Mutating a nanobody against an EthD domain protein

Target, an EthD domain-containing protein from Mesorhizobium sp. 131-2-1: MAKMLVIYKTPADPEAFDRHYFEVHVPLAKKLPGLRRYDISRRPIIKRSAGEMPYLVGTLYFDSLADMQSAFATEIGIACAADRRILAPGDDDLTMLLFDVDEV

Starting nanobody (VHH): QVQLVETGGGLVQAGGSLRLSCAASGNTSGIIVMGWFRQAPGKQRELVAAIIAKRIEFYADSVKGRFTISRDNTKGSVYLQMNSLKPEDTAVYYCAALDAGGTSKGYDYWGRGTQVTVSS

This is the structural model for those sequences.
């Protein structure tokens, strides 16, 4: 199993972010081939460490890192990546982590 | 339902320009991506350019700097301005749309295509 973790900072306009996220980004991402699950953080997020407060955490689940990378090479994956620039226009507006998962 | 109609294809000499138009009709309120694809004989269909959420432009590397996608906000028409055309741009060009509520994997609606032929 593999995960893509997308961590957004507080946007300049939270209402505009939420509208675009749910009306455009989520429906687009749900078309990704091989996507098993897609969930998001519920507000408020409880942060137990120093550093920037995240606004929204999205998690996409795939069978493997290879399947995830293949999905993002498709025309849908390219559109998702481009659409994230509407949600997070600055380089520091999101953190994105892709990894295989081991159960411990 | 959405119907897409392409116009503006034709024969042009290398170095020339063409402007493709895509008219969308029907219930377009759910459309979140409009794109141009092309397919040359014996090749797979490829994405050329797209406009996402009426704002973000994407271009394939092979057309960057030569092609421009744009949108008429009042009519909802989408255009592809193709400059500095090369023989390698010869293909059937398709307009396509992705609907947020659509059940297809990939793009939900496709035009019939318009032929672009670039002579040397």
């Amino acid at each position: 199993m593999a995960k893509m973790l997308v961590i957004y900072k507080t946007p300049a306009d939270p209402e505009a972010f939420d509208r675009h996220y749910f009306e455009v980004h989520v429906p687009l991402a749900k078309k990704l081939p091989g996507l098993r699950r897609y969930d998001i953080s519920r507000r408020p997020i409880i942060k137990r460490s120093a550093g920037e407060m995240p606004y929204l955490v999205g998690t996409l689940y795939f069978d493997s890192l290879a399947d995830m990378q293949s999905a993002f090479a498709t025309e849908i994956g390219i559109a998702c990546a481009a659409d994230r620039r509407i949600l997070a226009p600055g380089d520091d507006d999101l953190t994105m982590l892709l990894f295989d998962v081991d159960e411990v | 339902q959405v119907q897409l109609v392409e116009t503006g294809g034709g024969l042009v000499q290398a170095g020339g320009s063409l402007r493709l138009s895509c008219a969308a009709s029907g219930n377009t309120s759910g459309i979140i991506v409009m794109g141009w694809f092309r397919q040359a004989p014996g090749k797979q269909r490829e994405l050329v350019a797209a406009i996402i959420a009426k704002r973000i432009e994407f271009y394939a590397d092979s057309v960057k700097g030569r092609f421009t996608i744009s949108r008429d906000n009042t009519k909802g028409s989408v255009y592809l301005q193709m400059n500095s055309l090369k023989p390698e741009d010869t293909a059937v060009y398709y307009c396509a749309a992705l609907d947020a509520g659509g059940t297809s994997k990939g793009y939900d609606y496709w035009g019939r295509g318009t032929q672009v032929t670039v002579s040397s």

Residues were numbered sequentially along each chain, without an antibody numbering scheme. The structures and binding effects were all computed, not measured, and could be wrong.

The site lay mainly on two helical stretches of the target, H20 to K31 and E75 to I86. On the first, binder I32 in CDR1 rested against target V24 and L28, while CDR3 gathered around target P27, L28, K30 and K31. On the second, the binder's CDR2 covered target I78, A79, A82, D83 and I86, and binder F37 (framework) and Y107 (CDR3) met target E75. The starting nanobody was the initial working design, and each candidate was made from and compared with the working design of the moment.

Candidate 1 carried L98S+T103I+Y107D. The predicted direction for binding was downward. In CDR3, L98 had packed against target L28 and K31, T103 had grazed K31, and Y107 had leaned on target E75. The variant could not be placed reliably, so its contacts were unknown. Serine may have offered too little nonpolar surface, and aspartate may have been repelled by E75.

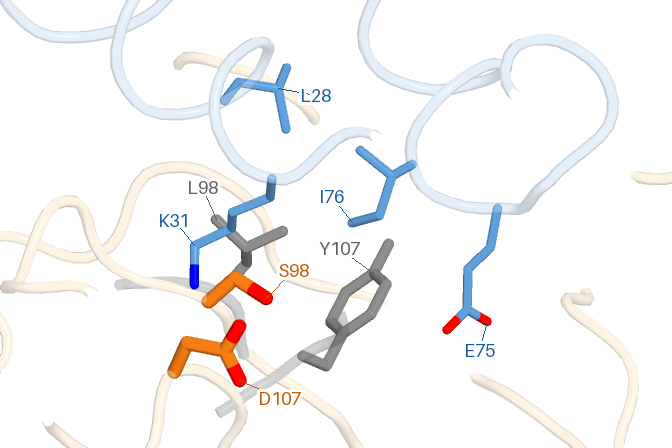
L98S and Y107D overlaid on the earlier pose near target L28, K31, E75 and I76, with old side chains gray, new ones orange and target residues blue. These views use one predicted model apiece and draw its polar contacts as dashes; the text follows the consensus of the predictions, so the two can differ.

Candidate 2 carried A53H+F58M+G106W. Relative to the working design, predicted affinity decreased. In CDR2, A53 had sat just within reach of target H20, V24, D83 and I86, and F58 had covered target I78. G106 in CDR3 had brushed target K31 and I76. No dependable pose emerged. Two small residues had become bulky, so crowding was plausible, though losing the ring at 58 could also have mattered.

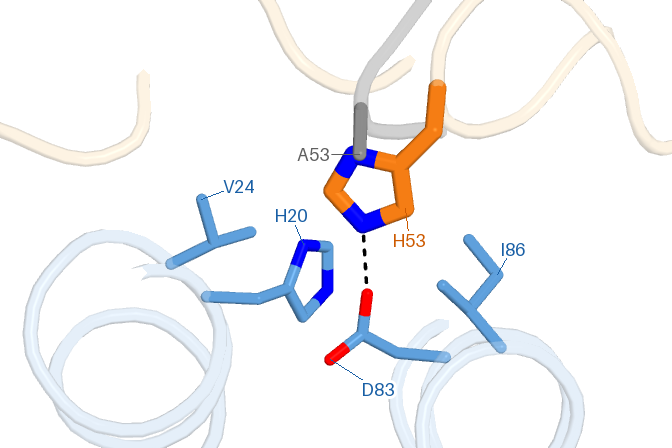
A53H among target H20, V24, D83 and I86.

Candidate 3 carried I32V+Y107K. With these mutations, binding was expected to be poorer, and the binding mode became uncertain. Valine shortened the CDR1 side chain that had reached target V24 and L28. Lysine at 107 might have paired with target E75, but any such attraction apparently did not offset the smaller residue at 32, the missing tyrosine ring, or both.

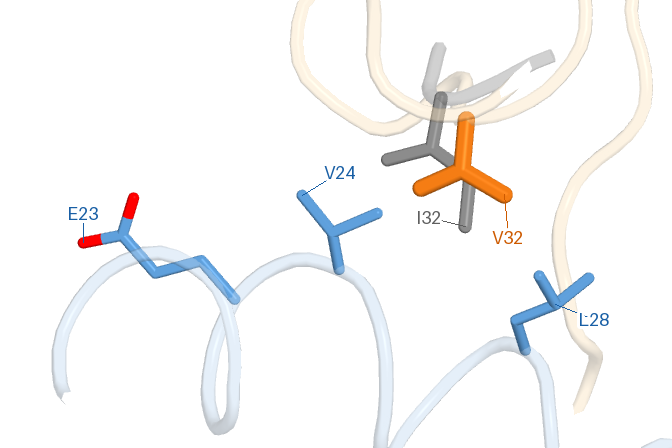
I32V overlaid on the earlier pose beside target E23, V24 and L28.

Candidate 4 carried E57D. Predicted binding moved in neither direction to any clear degree. E57 in CDR2 had only skimmed target R85, and the shorter aspartate kept the charge but made no lasting contact. The position seemed to contribute little, and the working design kept E57.

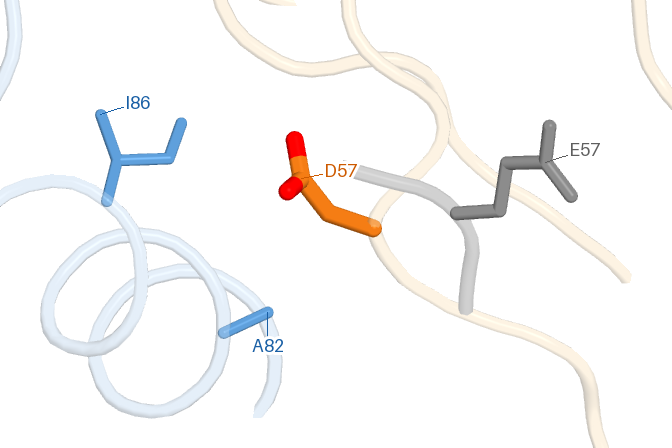
E57D with target A82 and I86.

Candidate 5 carried G102D+Y107T. Modelled affinity fell below that of the working design. The backbone of G102 in CDR3 had hydrogen-bonded to target K31, and Y107 had lain against target E75. The model settled on no trustworthy complex. Threonine probably could not span the tyrosine's contact, and an acid near K31 was not enough to rescue the pair.

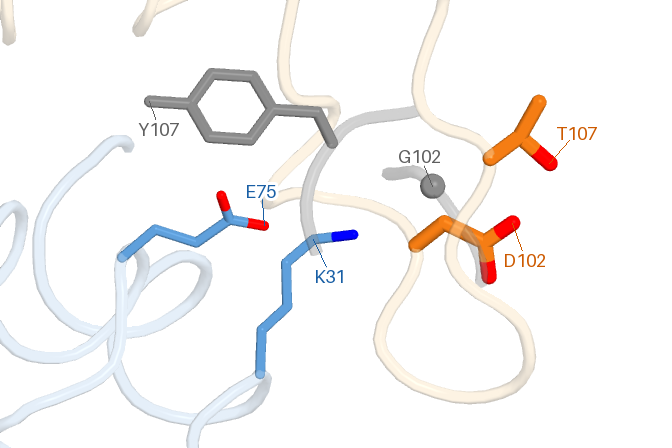
Y107T and G102D overlaid on the earlier pose with target K31 and E75.

Candidate 6 carried S104M+G106T. Binding was likely to be weaker, according to the prediction. S104 had made a backbone hydrogen bond to target K31, and G106 had lightly touched target K31 and I76. The new arrangement was unresolved. Larger side chains at these CDR3 positions may have hindered the loop from bringing its backbone close to the lysine.

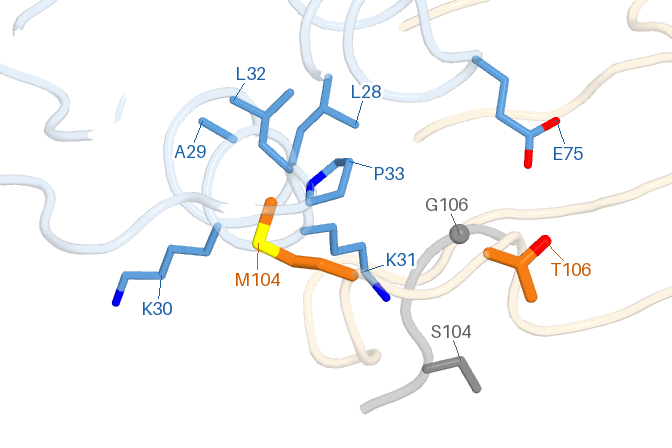
S104M and G106T overlaid on the earlier pose near target L28 to P33 and E75.

Candidate 7 carried G106W+D108Y. The computed effect on binding pointed downward, with no credible placement on the target. D108 in CDR3 had formed a salt bridge with target K31, which neutral tyrosine could not reproduce. Tryptophan also put a large ring where glycine had approached that same lysine. Either mutation could have been responsible.

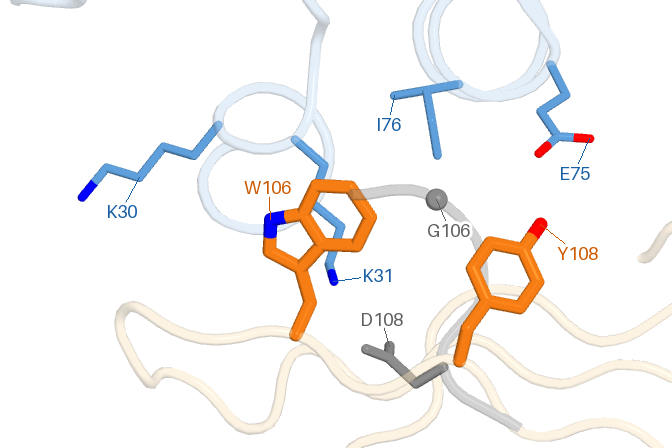
G106W and D108Y overlaid on the earlier pose near target K30, K31, E75 and I76.

Candidate 8 carried I52V+I56P+G106T. Predicted affinity decreased against the working design. In CDR2, I52 had packed against target A79 and D83, and I56 against target A82 and I86. The variant's position was too uncertain to read contacts from. Valine shortened one side chain and proline constrained the backbone, while the CDR3 glycine was again replaced, leaving several possible causes.

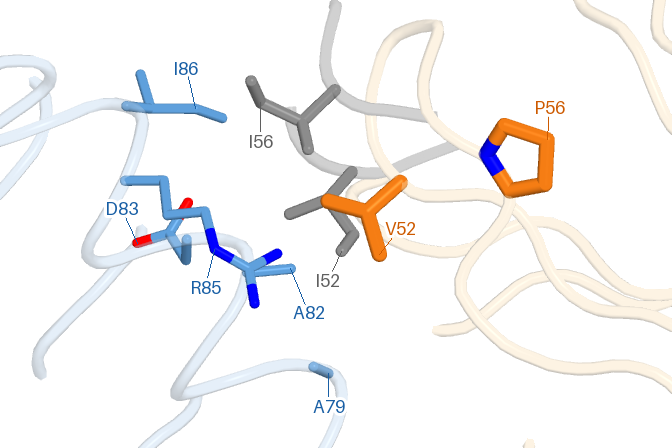
I52V and I56P facing target A79, A82, D83, R85 and I86.

Candidate 9 carried L98F+G102W. With this pair, binding was expected to be poorer. L98 had fitted against target L28 and K31, and G102 had offered its backbone to K31. No convincing pose was found. Both replacements were hydrophobic, but their rigid rings may have been too large for this part of CDR3.

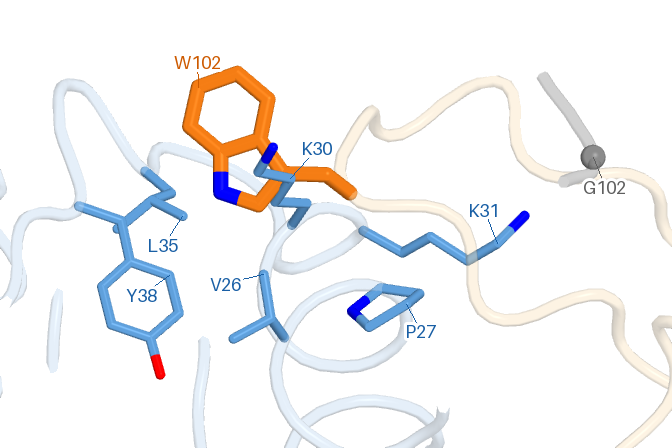
G102W overlaid on the earlier pose among target V26, P27, K30, K31, L35 and Y38.

Candidate 10 carried L98K+Y107F. The predicted direction for binding was downward, and the docking geometry was left in doubt. Lysine brought a positive charge to where leucine had touched nonpolar target L28 and positively charged K31, which seemed the likelier problem. Phenylalanine removed only the hydroxyl from the ring facing target E75, but that effect was not isolated.

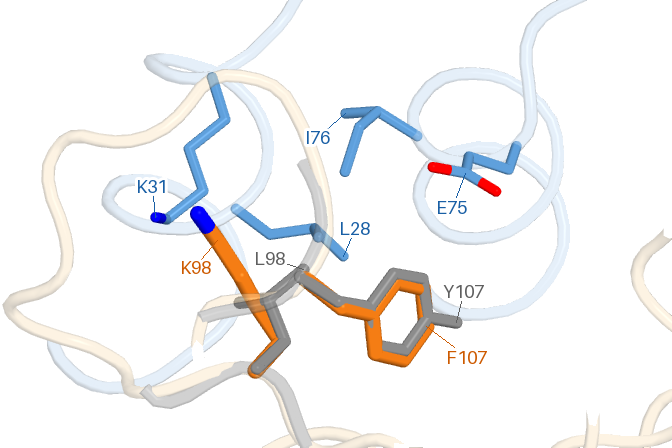
L98K and Y107F overlaid on the earlier pose near target L28, K31, E75 and I76.

Candidate 11 carried R55N+L98Y+D99N. Modelled affinity dropped relative to the working design. R55 in CDR2 had been in marginal contact with target H20 and I86, and D99 in CDR3 with target K31. The complex could not be modelled with confidence. A ring at 98 may again have fitted badly against target L28 and K31, and asparagine at 99 removed a negative charge near the lysine.

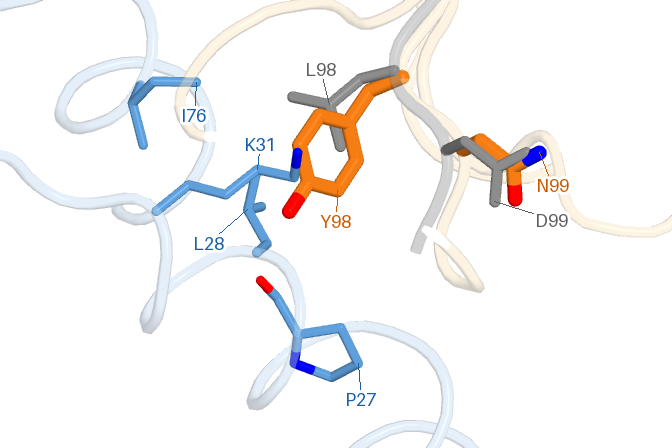
L98Y and D99N overlaid on the earlier pose near target P27, L28, K31 and I76.

Candidate 12 carried D99G+A100T+T103S. Binding was predicted to be poorer with these CDR3 mutations. A100 had rested on target P27, while D99 and T103 had been at the edge of contact with target K31. No reliable pose remained. Branched threonine may have crowded the proline, or glycine may have loosened the loop.

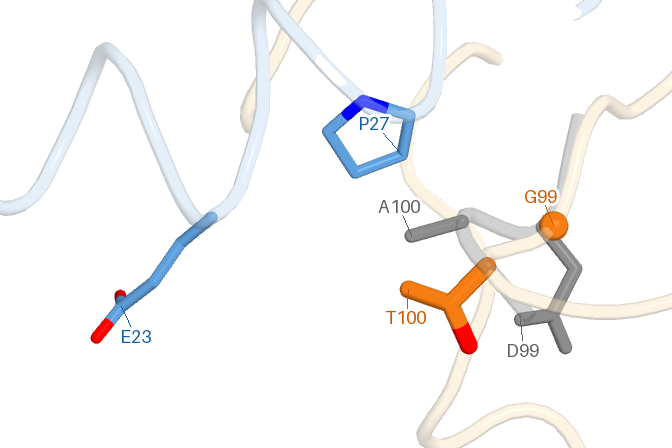
A100T and D99G near target E23 and P27.

Candidate 13 carried L98I. The predicted direction for binding was sharply upward. Like leucine, isoleucine packed against target L28 and K31, but it also reached target I76, so this CDR3 residue now touched both helical stretches. With size and hydrophobicity essentially unchanged, the gain probably came from shape, since isoleucine branches closer to the backbone. The polar, charged and aromatic replacements at 98 had all fared worse, although only in combinations. L98I entered the working design.

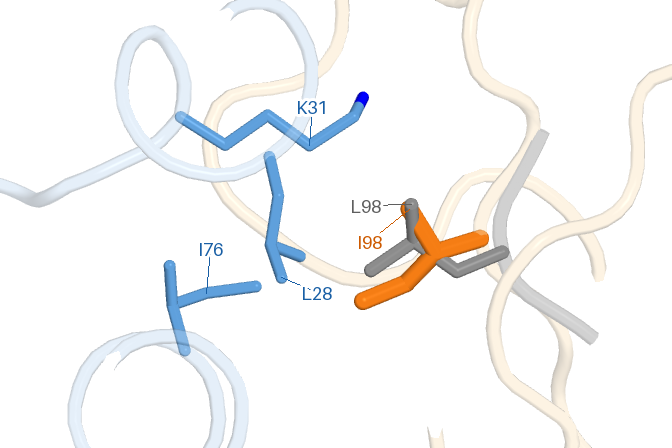
L98I against target L28, K31 and I76.

Candidate 14 carried I52T+I56M+D108Q. Predicted affinity decreased greatly from that of the new working design. There, I52 had packed against target A79 and A82, I56 against target A82 and I86, and D108 had paired with target K31. The variant had no well-defined pose. Threonine put a polar group on an alanine patch and glutamine removed the salt bridge's negative charge, both plausible costs. Methionine's share was unknown.

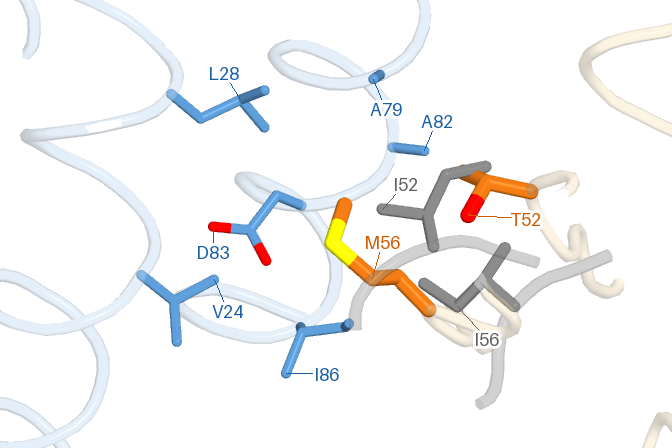
I56M and I52T near target V24, L28, A79, A82, D83 and I86.

Candidate 15 carried A100P. With this mutation, binding was expected to be much poorer. Alanine's methyl group had sat against target P27, and proline alone was enough to make the pose unreliable. Proline lacks a backbone NH and restricts backbone angles, so it may have distorted the stretch of CDR3 that engaged target K31.

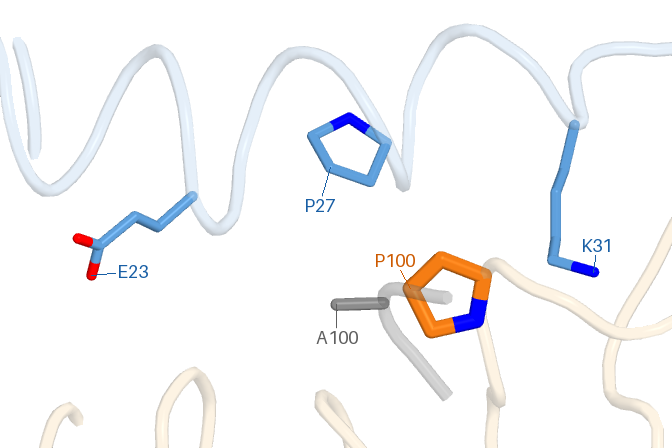
A100P beside target E23, P27 and K31.

Candidate 16 carried I56S+F58Y+S104G. The computed effect on binding pointed upward. In CDR2, serine only grazed target A82 and I86, where isoleucine had packed, and tyrosine kept a ring on target I78. In CDR3, G104 retained the backbone hydrogen bond to target K31, while G102 lost its own. These contacts did not explain the gain, though they suggested that 56 did not need a large hydrophobic residue. All three mutations joined the working design.

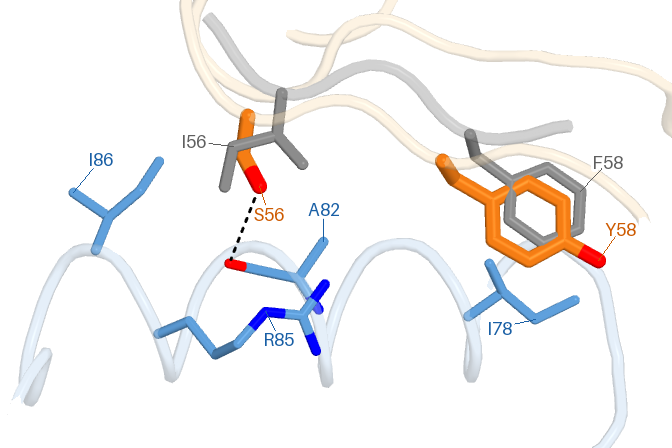
I56S and F58Y near target I78, A82, R85 and I86.

Candidate 17 carried A53Q+R55F+G102E. Against the working design, modelled affinity decreased. Q53 packed on target V24, the E102 backbone hydrogen-bonded to target K31, and binder K105 gained a hydrogen bond to the backbone of target L32. However, R55 had by now been packing on target I86, and phenylalanine held no steady contact. That loss may have outweighed the additions, though the mutations were not tested separately.

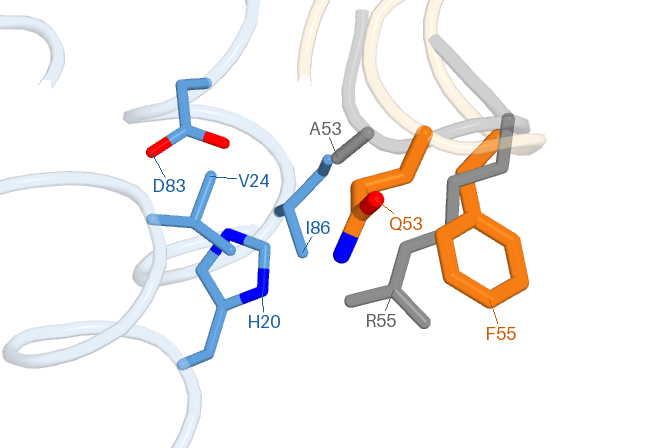
A53Q and R55F near target H20, V24, D83 and I86.

Candidate 18 carried K54D+G102V. With this pair, binding was expected to be better. Position 54 in CDR2 had no persistent target contact before or after. G102 had only brushed target K31, whereas V102 bonded to it through the backbone. Binder D99 and G106 also gained backbone hydrogen bonds to K31, G104 lost its bond, and K105 bonded to the backbone of target L32. The bonds from 102 and 105 had also appeared in candidate 17, so those from 99 and 106 were the more distinctive change. Valine may have favored a better-fitting loop shape, but an indirect effect of the charge reversal at 54 was not excluded. Both mutations were carried forward.

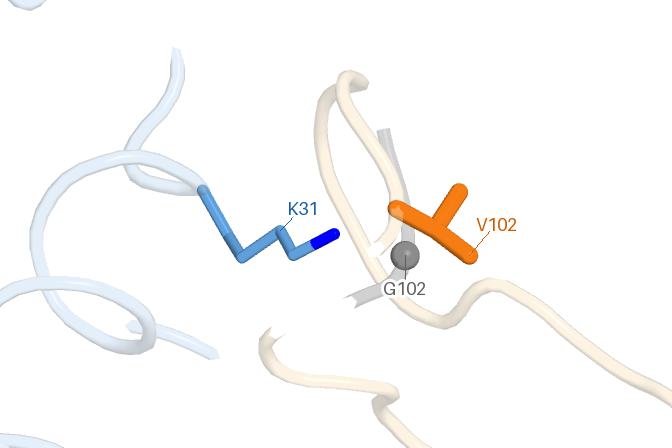
G102V next to target K31.

Candidate 19 carried D108S. The predicted direction for binding was steeply downward. The salt bridge to target K31 gave way to a faint touch from serine. Binder D99 and G106 also lost their backbone hydrogen bonds to K31, although G104 regained one. This single mutation suggested that the aspartate both paired with the lysine and helped organize CDR3 around it. The working design kept D108.

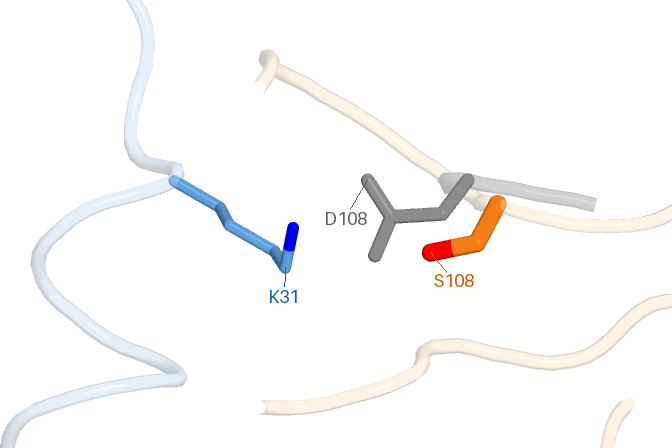
D108S next to target K31.

The best design overall was candidate 18, which differed from the start by K54D+I56S+F58Y+L98I+G102V+S104G. It had a confidently modelled interface and far better predicted binding than the starting nanobody.

Final sequence: QVQLVETGGGLVQAGGSLRLSCAASGNTSGIIVMGWFRQAPGKQRELVAAIIADRSEYYADSVKGRFTISRDNTKGSVYLQMNSLKPEDTAVYYCAAIDAGVTGKGYDYWGRGTQVTVSS

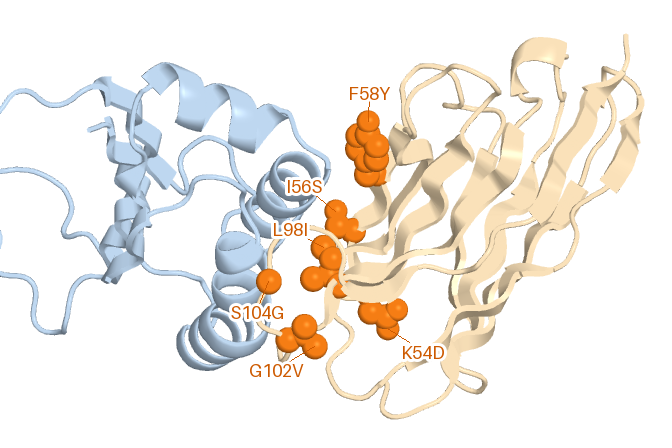
The final complex, with the target pale blue, the binder pale orange and side chains that differ from the start as orange spheres.

The predictions favored a binder built around target K31, with an aspartate at 108 for the salt bridge and a CDR3 backbone that hydrogen-bonded to the lysine through 99, 102 and 106. Binder K105 extended this grip to the backbone of target K30 and L32. Beside it, the models preferred isoleucine at 98, spanning target L28, K31 and I76, and small alanine at 100 against target P27. Positions 98, 100 and 108 had the firmest evidence, each from a single mutation.

The favored design also kept I32 on target V24 and L28, I52 on target A79, A82 and D83, and R55 and S56 on target I86. Aromatic rings lay along the second helical stretch, with Y58 on target I78 and Y107 on target E75 and I76, supported by framework F37 and L47. The predictions argued most clearly against serine at 108 and proline at 100. More tentatively, since these mutations came only in combinations, they disfavored other neutral residues at 108, polar or aromatic residues at 98, larger residues at 53 and 106, shorter ones at 32 and 52, and replacing the tyrosine at 107.